User: How does this starting nanobody sit on its target, a phospholipid/glycerol acyltransferase domain-containing protein from Phycisphaerales?

Target: MSEQAPRRRGPIYFVIRNLCWFFNKITTRAVFLHADRLPIDGAYLIVANHQSFLDPPLIGCNITQRDITYLARSSLFNNPIFGGVLKRINVIPIRDEAGDIQAIRDIIARLKNGEAVLMFPEGARSFDGQMVPFRNGASLIIRRAKCPVIPVAVEGAFDAMPRTGKWIKPRSRTMVMFGHPIPFADLKGQDMNAKLQHEIESMRLALRTELRRRTGGRFPPKGPGDQVFGSASDSSAGSASSSG

Nanobody: QVQLVESGGGLVQAGGSLRLSCAASGRIPSNYDVGWFRQAQGKEREFVATIELRGGNTYYTNSVKGRFTISRDDATNTVYLQMNSLKPEDTAIYYCAAWRVSLVGGLLDPDDDDYWGQGTQVTVSS

Predicted complex (target, then binder):
Amino acid sequence: MSEQAPRRRGPIYFVIRNLCWFFNKITTRAVFLHADRLPIDGAYLIVANHQSFLDPPLIGCNITQRDITYLARSSLFNNPIFGGVLKRINVIPIRDEAGDIQAIRDIIARLKNGEAVLMFPEGARSFDGQMVPFRNGASLIIRRAKCPVIPVAVEGAFDAMPRTGKWIKPRSRTMVMFGHPIPFADLKGQDMNAKLQHEIESMRLALRTELRRRTGGRFPPKGPGDQVFGSASDSSAGSASSSG
Amino acid sequence: QVQLVESGGGLVQAGGSLRLSCAASGRIPSNYDVGWFRQAQGKEREFVATIELRGGNTYYTNSVKGRFTISRDDATNTVYLQMNSLKPEDTAIYYCAAWRVSLVGGLLDPDDDDYWGQGTQVTVSS
């Protein structure tokens, strides 16, 4: 039997999660698929594509089985009131000056403490709605923590509020899909990033199709997000970069 | 504060070549990527190419693969976009940009320190 109980941070976490749920339902009519797949207990890494500033509240607002650990730059904690709120909603600081190595160590420590942690292995929000290759942070964490991974796909969020935008576009729609947990035994091969990215890309494109079906083709607009990650009409090039 | 200045745009005939330069006014931290975007008349800005300052890996949008090459010169703080086999559909304003990247993602980080240049016009005549 598991020795760890589900972590709950308290009423402020609960209130803010529900406020995010209502906000997402009102502003983008968010649809959430299969959040019940997330385990109630045990450590796991939640891995998602990153389209928008909306992604953390979109993903987190429908996870009711347990509290999720989020990450943010340590500079956001400098204001004691705002920093206090962030701590109560289970956001932990990642020190900018310590760089990525310390962030990875902190995440591994949280996973070993039984927490579920959300991360975005692309490293930045998308600029055109397509995915980019995952960076090595997720694979390093998974190999060290030896934890299961929950793949998650988000769609519509880029078109609703892109990196270059300041407000949510009217008549936007968003969808989030939670994949089946992938045990570490199925991931420990050398192609961990490729497996995860393929799974998330497949879900992302399915969500993009479903959004169009629900909106009669209106949303999201046609664009680079329609492209399958890694596909090209000319498949003979792309991996060989010129030396700079 | 880092400022990005593009140069090298102009008019070129289809099939021709052009090299864009993006000069930075100061050292860009190694946890940033640098890249090129373009915006054609009446269209949204689209991604073209990026280079990781750490490691030198490059990525290209599908429509430019095999024709465009992004590179950098650390000694001069300059990133280049070599554009070969130009087509009329490559006509656009080309912007240089730099943005922060993390191995674990930019969660709850609303004030990204993105730097954008003013843009340089590239026109490809048929």
């Amino acid at each position: 039997m598991s020795e760890q109980a589900p972590r709950r941070r308290g009423p402020i976490y609960f209130v803010i999660r529900n406020l995010c749920w209502f906000f997402n339902k009102i502003t983008t009519r968010a649809v959430f698929l299969h959040a019940d797949r997330l385990p109630i207990d045990g450590a796991y890494l939640i891995v998602a594509n990153h389209q928008s500033f909306l992604d953390p509240p979109l993903i987190g607002c429908n996870i009711t089985q347990r509290d999720i650990t989020y990450l943010a730059r340590s500079s956001l904690f400098n204001n004691p009131i705002f920093g206090g709120v962030l701590k109560r909603i289970n956001v932990i600081p990642i020190r900018d000056e310590a760089g990525d190595i310390q962030a990875i160590r902190d995440i591994i420590a949280r996973l070993k403490n039984g927490e579920a942690v959300l991360m975005f292995p692309e490293g930045a929000r998308s600029f055109d709605g397509q995915m980019v290759p995952f960076r090595n942070g997720a694979s390093l964490i998974i190999r060290r923590a030896k934890c299961p991974v929950i793949p998650v796909a988000v769609e519509g969020a880029f078109d609703a509020m892109p990196r270059t935008g300041k407000w949510i576009k009217p008549r936007s729609r968003t969808m989030v899909m939670f994949g089946h947990p992938i045990p570490f035994a199925d991931l420990k091969g050398q192609d961990m990033n490729a497996k995860l990215q393929h799974e998330i890309e497949s879900m992302r494109l399915a969500l993009r199709t479903e959004l169009r079906r629900r909106t009669g083709g209106r949303f999201p607009p046609k664009g680079p997000g329609d492209q399958v990650f890694g596909s090209a009409s000319d498949s003979s090039a792309g991996s060989a970069s010129s030396s700079g | 504060q880092v400022q990005l200045v593009e140069s090298g745009g102009g008019l070129v005939q289809a099939g021709g070549s052009l090299r864009l330069s993006c000069a930075a006014s100061g050292r860009i931290p190694s946890n940033y990527d640098v890249g090129w975007f373009r915006q054609a008349q009446g269209k949204e800005r689209e991604f073209v190419a990026t280079i990781e300052l750490r490691g030198g890996n490059t990525y290209y949008t599908n429509s430019v693969k095999g024709r465009f090459t992004i590179s950098r010169d650390d000694a001069t703080n300059t990133v280049y976009l070599q554009m070969n086999s130009l087509k009329p559909e490559d006509t656009a304003i080309y912007y240089c940009a730099a943005w922060r990247v993390s191995l674990v993602g930019g969660l709850l980080d609303p004030d990204d320190d993105d730097y954008w240049g003013q843009g340089t016009q590239v026109t490809v005549s048929s």

Advisor: Mostly through CDR3. Numbering each chain sequentially, its Leu103, Val104, Leu107 and Leu108 lie against largely nonpolar target residues, while Asp109, Asp112 and Asp114 pair with target arginines. From CDR1 and CDR2, Asp33 and Glu52 form salt bridges with the target's Arg135. Every structure and binding effect here is predicted by computer, not measured. Each mutant is compared with the reference, the best design so far.

User: Which way do asparagine 57 to threonine and tryptophan 99 to tyrosine push binding?

Advisor: Predicted binding stays put. Position 57 in CDR2 has no lasting contact either way. In CDR3, Tyr99 keeps tryptophan's packing against the target's Phe127 and adds Ala124, so a smaller ring seems sufficient.

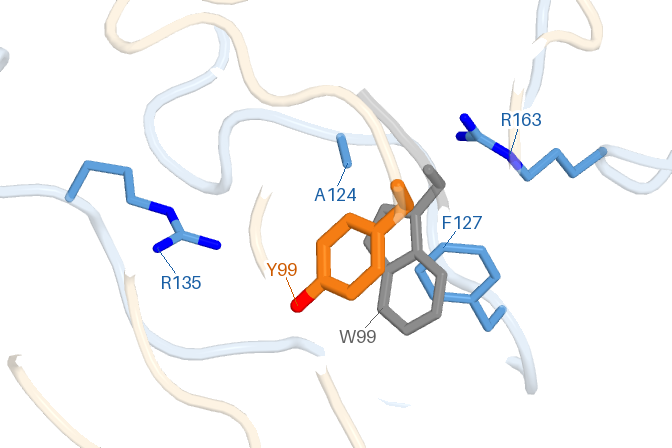
Tryptophan 99 to tyrosine, with the old side chain gray, the new one orange, and target Ala124, Phe127, Arg135 and Arg163 blue. In every panel, a dashed line is a polar contact in that particular model; the text counts only contacts that most of the models share.

User: Would a mutant with aspartate 33 to tyrosine beat the reference?

Advisor: Most likely yes, as modelled, and it becomes the reference. The salt bridge to Arg135 gives way to packing against the target's Ala124 and Phe127, and the pose shifts. Covering that nonpolar patch may be worth more than the charge pair.

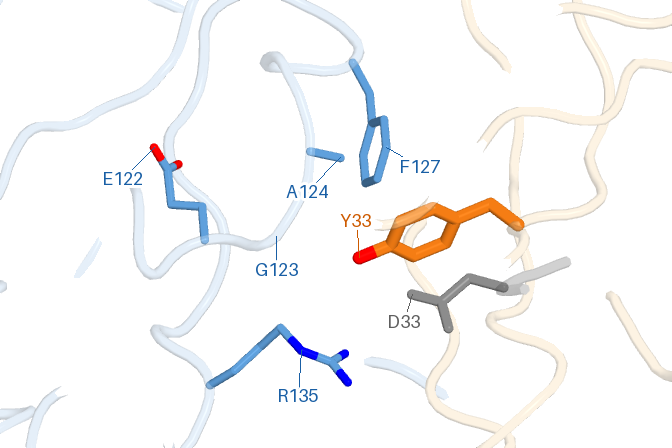
Aspartate 33 to tyrosine, near target Ala124, Phe127 and Arg135.

User: With asparagine 31 to tyrosine and aspartate 111 to glutamate, would the binder hold on more firmly?

Advisor: No, it is expected to hold about as before. Asn31 in CDR1 only grazes the target's Asp96, whereas tyrosine lies against Glu97, Ala98 and Gly99, with a shifted pose. Position 111 stays out of steady contact. The added surface brings no evident benefit.

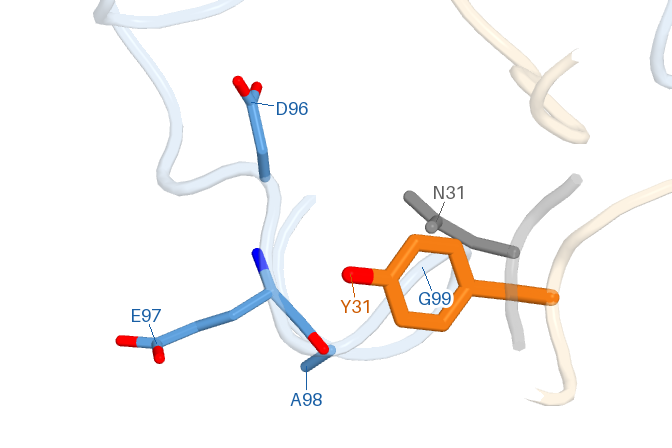
Asparagine 31 to tyrosine, beside target residues Asp96 through Gly99.

User: Would tryptophan 99 to phenylalanine plus leucine 107 to alanine outcompete the reference?

Advisor: Yes, the prediction says so, and both edits carry forward. Phe99 retains the contacts with target Phe127 and Arg163. Ala107 still touches the target's Pro56, adds Phe120 and forms a backbone hydrogen bond with Leu71. Its neighbors Gly106 and Leu108 gain hydrogen bonds to target His50 and Arg73. A smaller side chain may let the loop settle closer, though neither edit is tested alone.

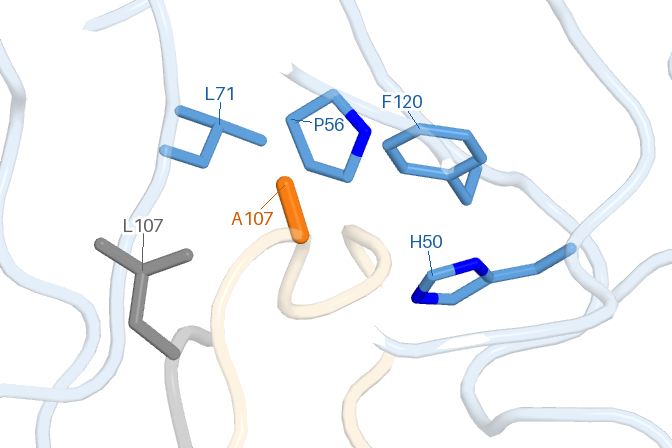
Leucine 107 to alanine near target His50, Pro56, Leu71 and Phe120, with the old binder laid onto the new pose.

User: True or false: valine 101 to threonine makes binding less tight.

Advisor: False; computed binding is roughly equal. Valine in CDR3 packs against the target's Gly123 and Arg135, while the similarly shaped threonine hydrogen-bonds to both, apparently an even trade.

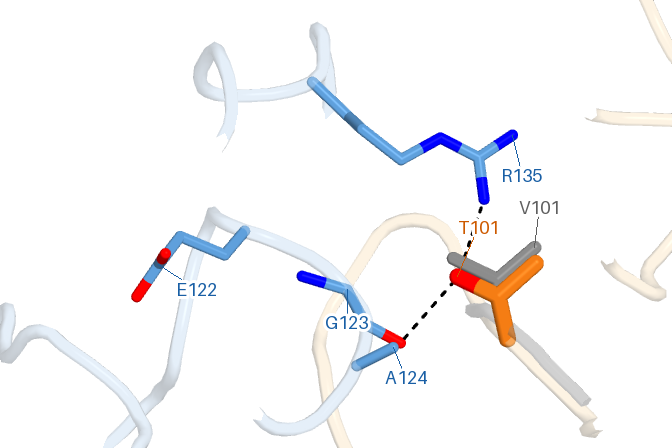
Valine 101 to threonine, near target Gly123 and Arg135.

User: True or false: glutamate 52 to arginine with phenylalanine 99 to glutamine boosts affinity.

Advisor: False; predicted affinity goes down. Arg52 replaces a salt bridge to the target's Arg135 with a like charge. Gln99 still reaches target Phe127 and Arg163, but without an aromatic ring. Either change could be responsible.

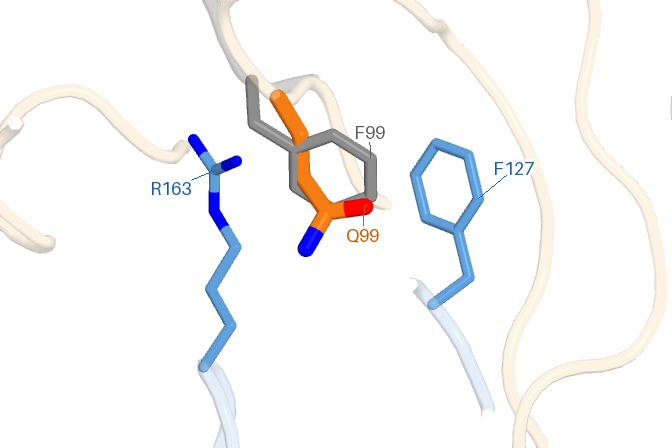
Phenylalanine 99 to glutamine, beside target Phe127 and Arg163.

User: In which direction do tyrosine 33 to proline and serine 102 to tyrosine move binding?

Advisor: Steeply downward, in the prediction. Pro33 loses the contact with target Phe127. In CDR3, Tyr102 keeps the backbone bond to the target's Gly123 but swaps serine's hydrogen bond to Asp100 for packing against Arg73. The pose also shifts, and the blame cannot be divided.

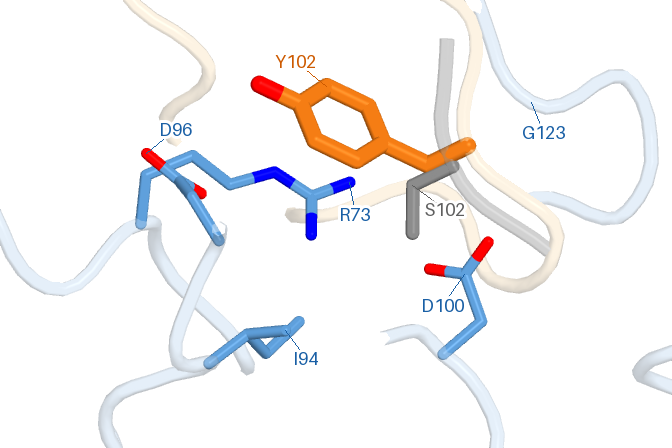
Serine 102 to tyrosine, among target Arg73, Asp100 and Gly123.

User: If built, would arginine 54 to glutamate plus glycine 55 to asparagine beat the reference?

Advisor: Probably not; they are modelled as even. In CDR2, Glu54 turns a like charge near the target's Arg135 into a salt bridge, and position 55 remains without steady contact. The binder's Gly106 loses its bond to target His50, which might offset any gain.

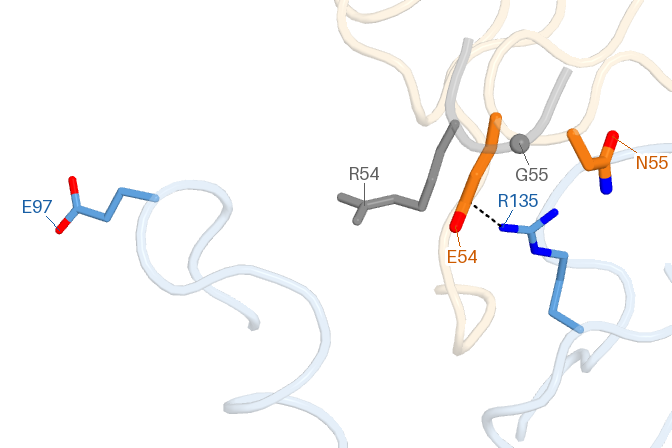
Arginine 54 to glutamate and glycine 55 to asparagine, with target Glu97 and Arg135.

User: Would serine 30 to glycine give a firmer hold?

Advisor: No, the predicted grip is about the same. Neither residue at this CDR1 position touches the target consistently. Some CDR3 contacts rearrange, with no clear link to the edit.

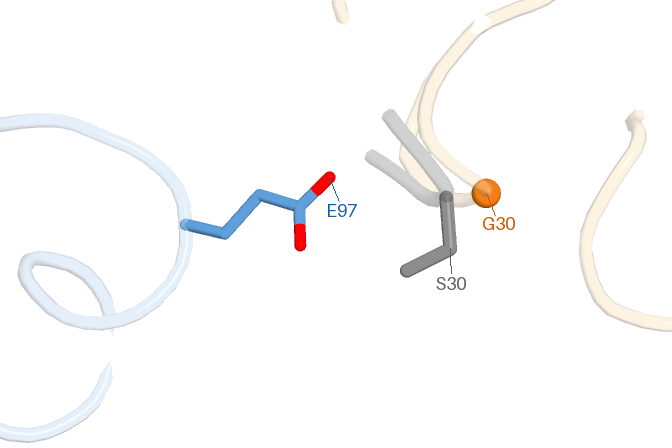
Serine 30 to glycine, with target Glu97.

User: Would arginine 100 to leucine with aspartate 114 to phenylalanine outcompete the reference?

Advisor: No, it is predicted to lose. Leu100 removes a like charge beside the target's Arg73, but gives up contact with Asp96 and a hydrogen bond to the Arg95 backbone. Phe114 merely rests against target Arg163, where aspartate forms a salt bridge. This charged surface seems to prefer polar partners.

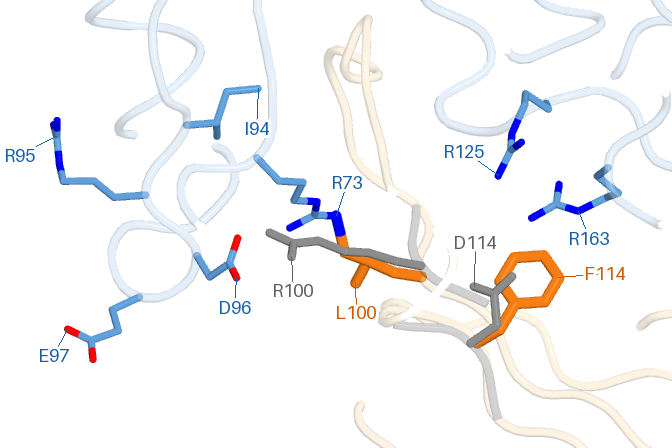
Arginine 100 to leucine and aspartate 114 to phenylalanine, near target Arg73, Arg95, Asp96 and Arg163.

User: True or false: tyrosine 33 to phenylalanine plus leucine 103 to asparagine binds less tightly than the reference.

Advisor: False; expected binding is about equal. Phe33 still packs against the target's Phe127, suggesting the hydroxyl is dispensable. Asn103, like leucine, touches and hydrogen-bonds to target Asp100, though it loses Arg135.

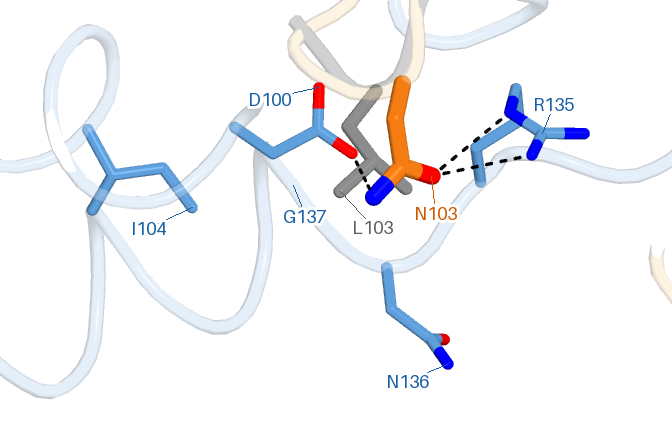
Leucine 103 to asparagine, near target Asp100, Ile104 and Arg135.

User: True or false: valine 101 to aspartate with leucine 103 to valine raises affinity.

Advisor: False; modelled affinity falls. Asp101 gains a salt bridge with the target's Arg135 but stops packing against Gly123. Val103 touches target Asp100 without leucine's backbone hydrogen bond. The binder's Gly106 and Leu108 also lose hydrogen bonds, so the new charge pair may not repay a poorer fit.

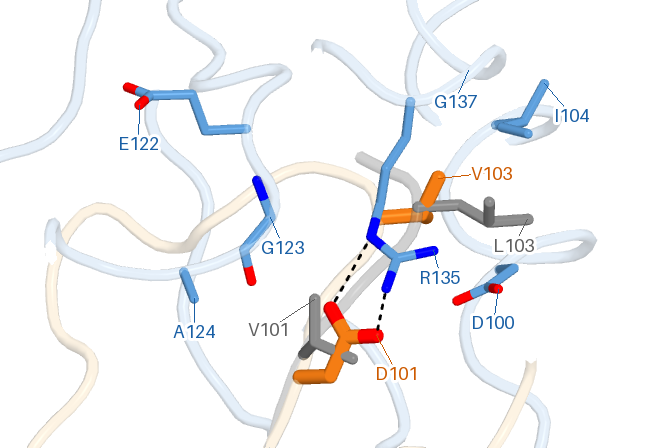
Leucine 103 to valine and valine 101 to aspartate, near target Asp100, Gly123 and Arg135.

User: Which way do valine 101 to methionine and glycine 105 to glutamate push binding?

Advisor: Downward, as computed. Met101 keeps the target's Arg135 but loses Gly123. Gly105 only brushes the target, whereas glutamate presses against His50, Phe120 and Gly123. The binder's Gly106 and Leu108 again lose hydrogen bonds, perhaps because the larger residues crowd the loop.

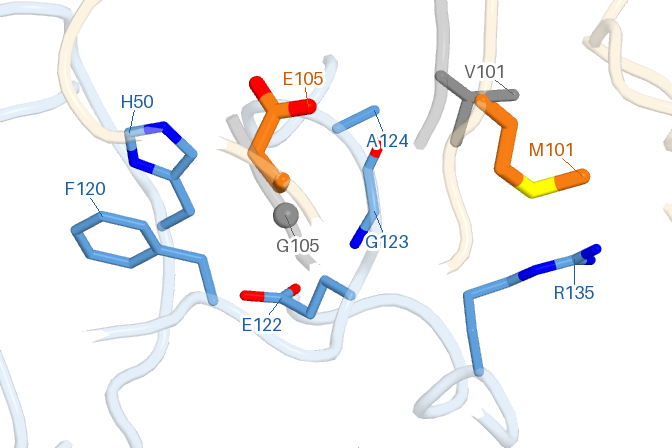
Glycine 105 to glutamate and valine 101 to methionine, near target His50, Phe120, Gly123 and Arg135.

User: Would a mutant with tyrosine 33 to proline and serine 102 to arginine beat the reference?

Advisor: Probably not; it is predicted to fall far short. Pro33 again leaves the target's Phe127. Arg102 trades the hydrogen bond to target Asp100 for a salt bridge with Asp96, but sits near the positive Arg73. Both steep drops share Pro33, making it a suspect, yet both also remove Ser102.

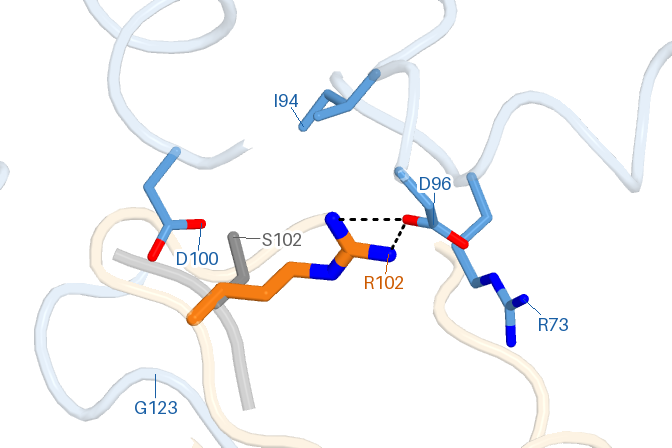
Serine 102 to arginine, among target Arg73, Asp96, Asp100 and Gly123.

User: With leucine 108 to proline, would the binder hold on more firmly?

Advisor: Yes, more firmly in the prediction, and it becomes the reference. Proline keeps contact with the target's Phe53 and adds Arg125, giving up Ala72, Leu76 and the backbone bond to Arg73. The binder's Ala107 now reaches Ala72, and Gly105 forms a backbone bond with target Phe120. Proline's rigid ring may steady the loop in a shape that fits.

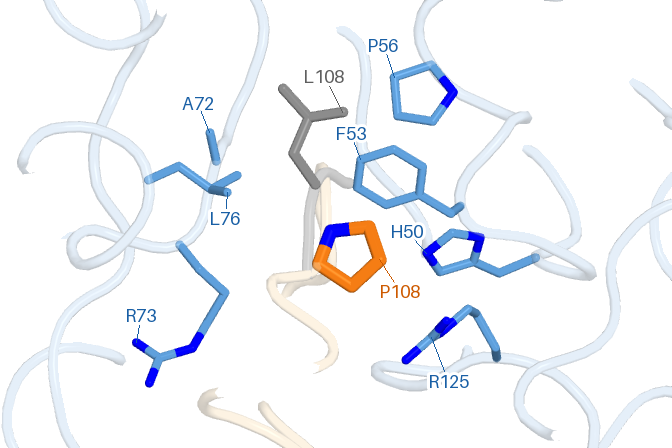
Leucine 108 to proline, near target Phe53, Ala72, Arg73, Leu76 and Arg125.

User: Which design is best overall?

Advisor: That mutant, carrying Tyr33, Phe99, Ala107 and Pro108. It is predicted to bind far better than the start, with a confidently modelled interface.

Final sequence: QVQLVESGGGLVQAGGSLRLSCAASGRIPSNYYVGWFRQAQGKEREFVATIELRGGNTYYTNSVKGRFTISRDDATNTVYLQMNSLKPEDTAIYYCAAFRVSLVGGAPDPDDDDYWGQGTQVTVSS

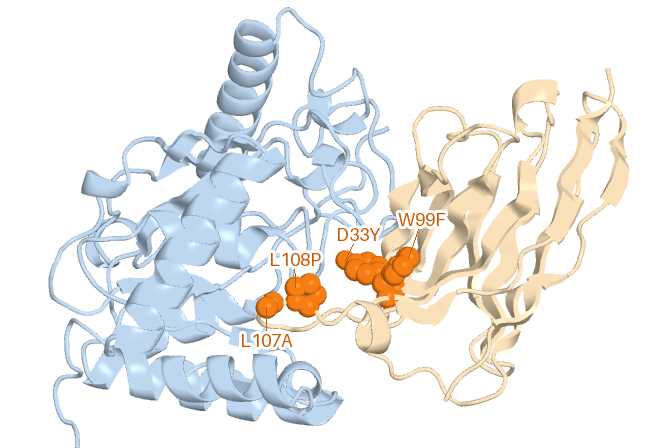
The whole final complex, with the target pale blue, the binder pale orange and side chains changed from the start as orange spheres.

User: What does this target want from a binder?

Advisor: The predictions favor aromatic rings at binder positions 33 and 99, against the target's Phe127. They also favor a compact CDR3: Ser102, Gly105, Gly106 and Ala107 hydrogen-bond through their backbones, Val104 fills a nonpolar patch, and Pro108 meets target Phe53. Position 101 suits valine or threonine, and 103 leucine or asparagine.

Around that core, they favor keeping the binder's Glu52 opposite Arg135, its Asp114 opposite Arg125 and Arg163, and its Arg100 by the Arg95 backbone. Extra salt bridges to the target's Arg135 show no benefit.

The things to avoid, all inferred from paired edits, are proline at 33, bulk at 102 or 105, aspartate or methionine at 101, a positive charge at 52, glutamine at 99, and nonpolar replacements at 100 and 114.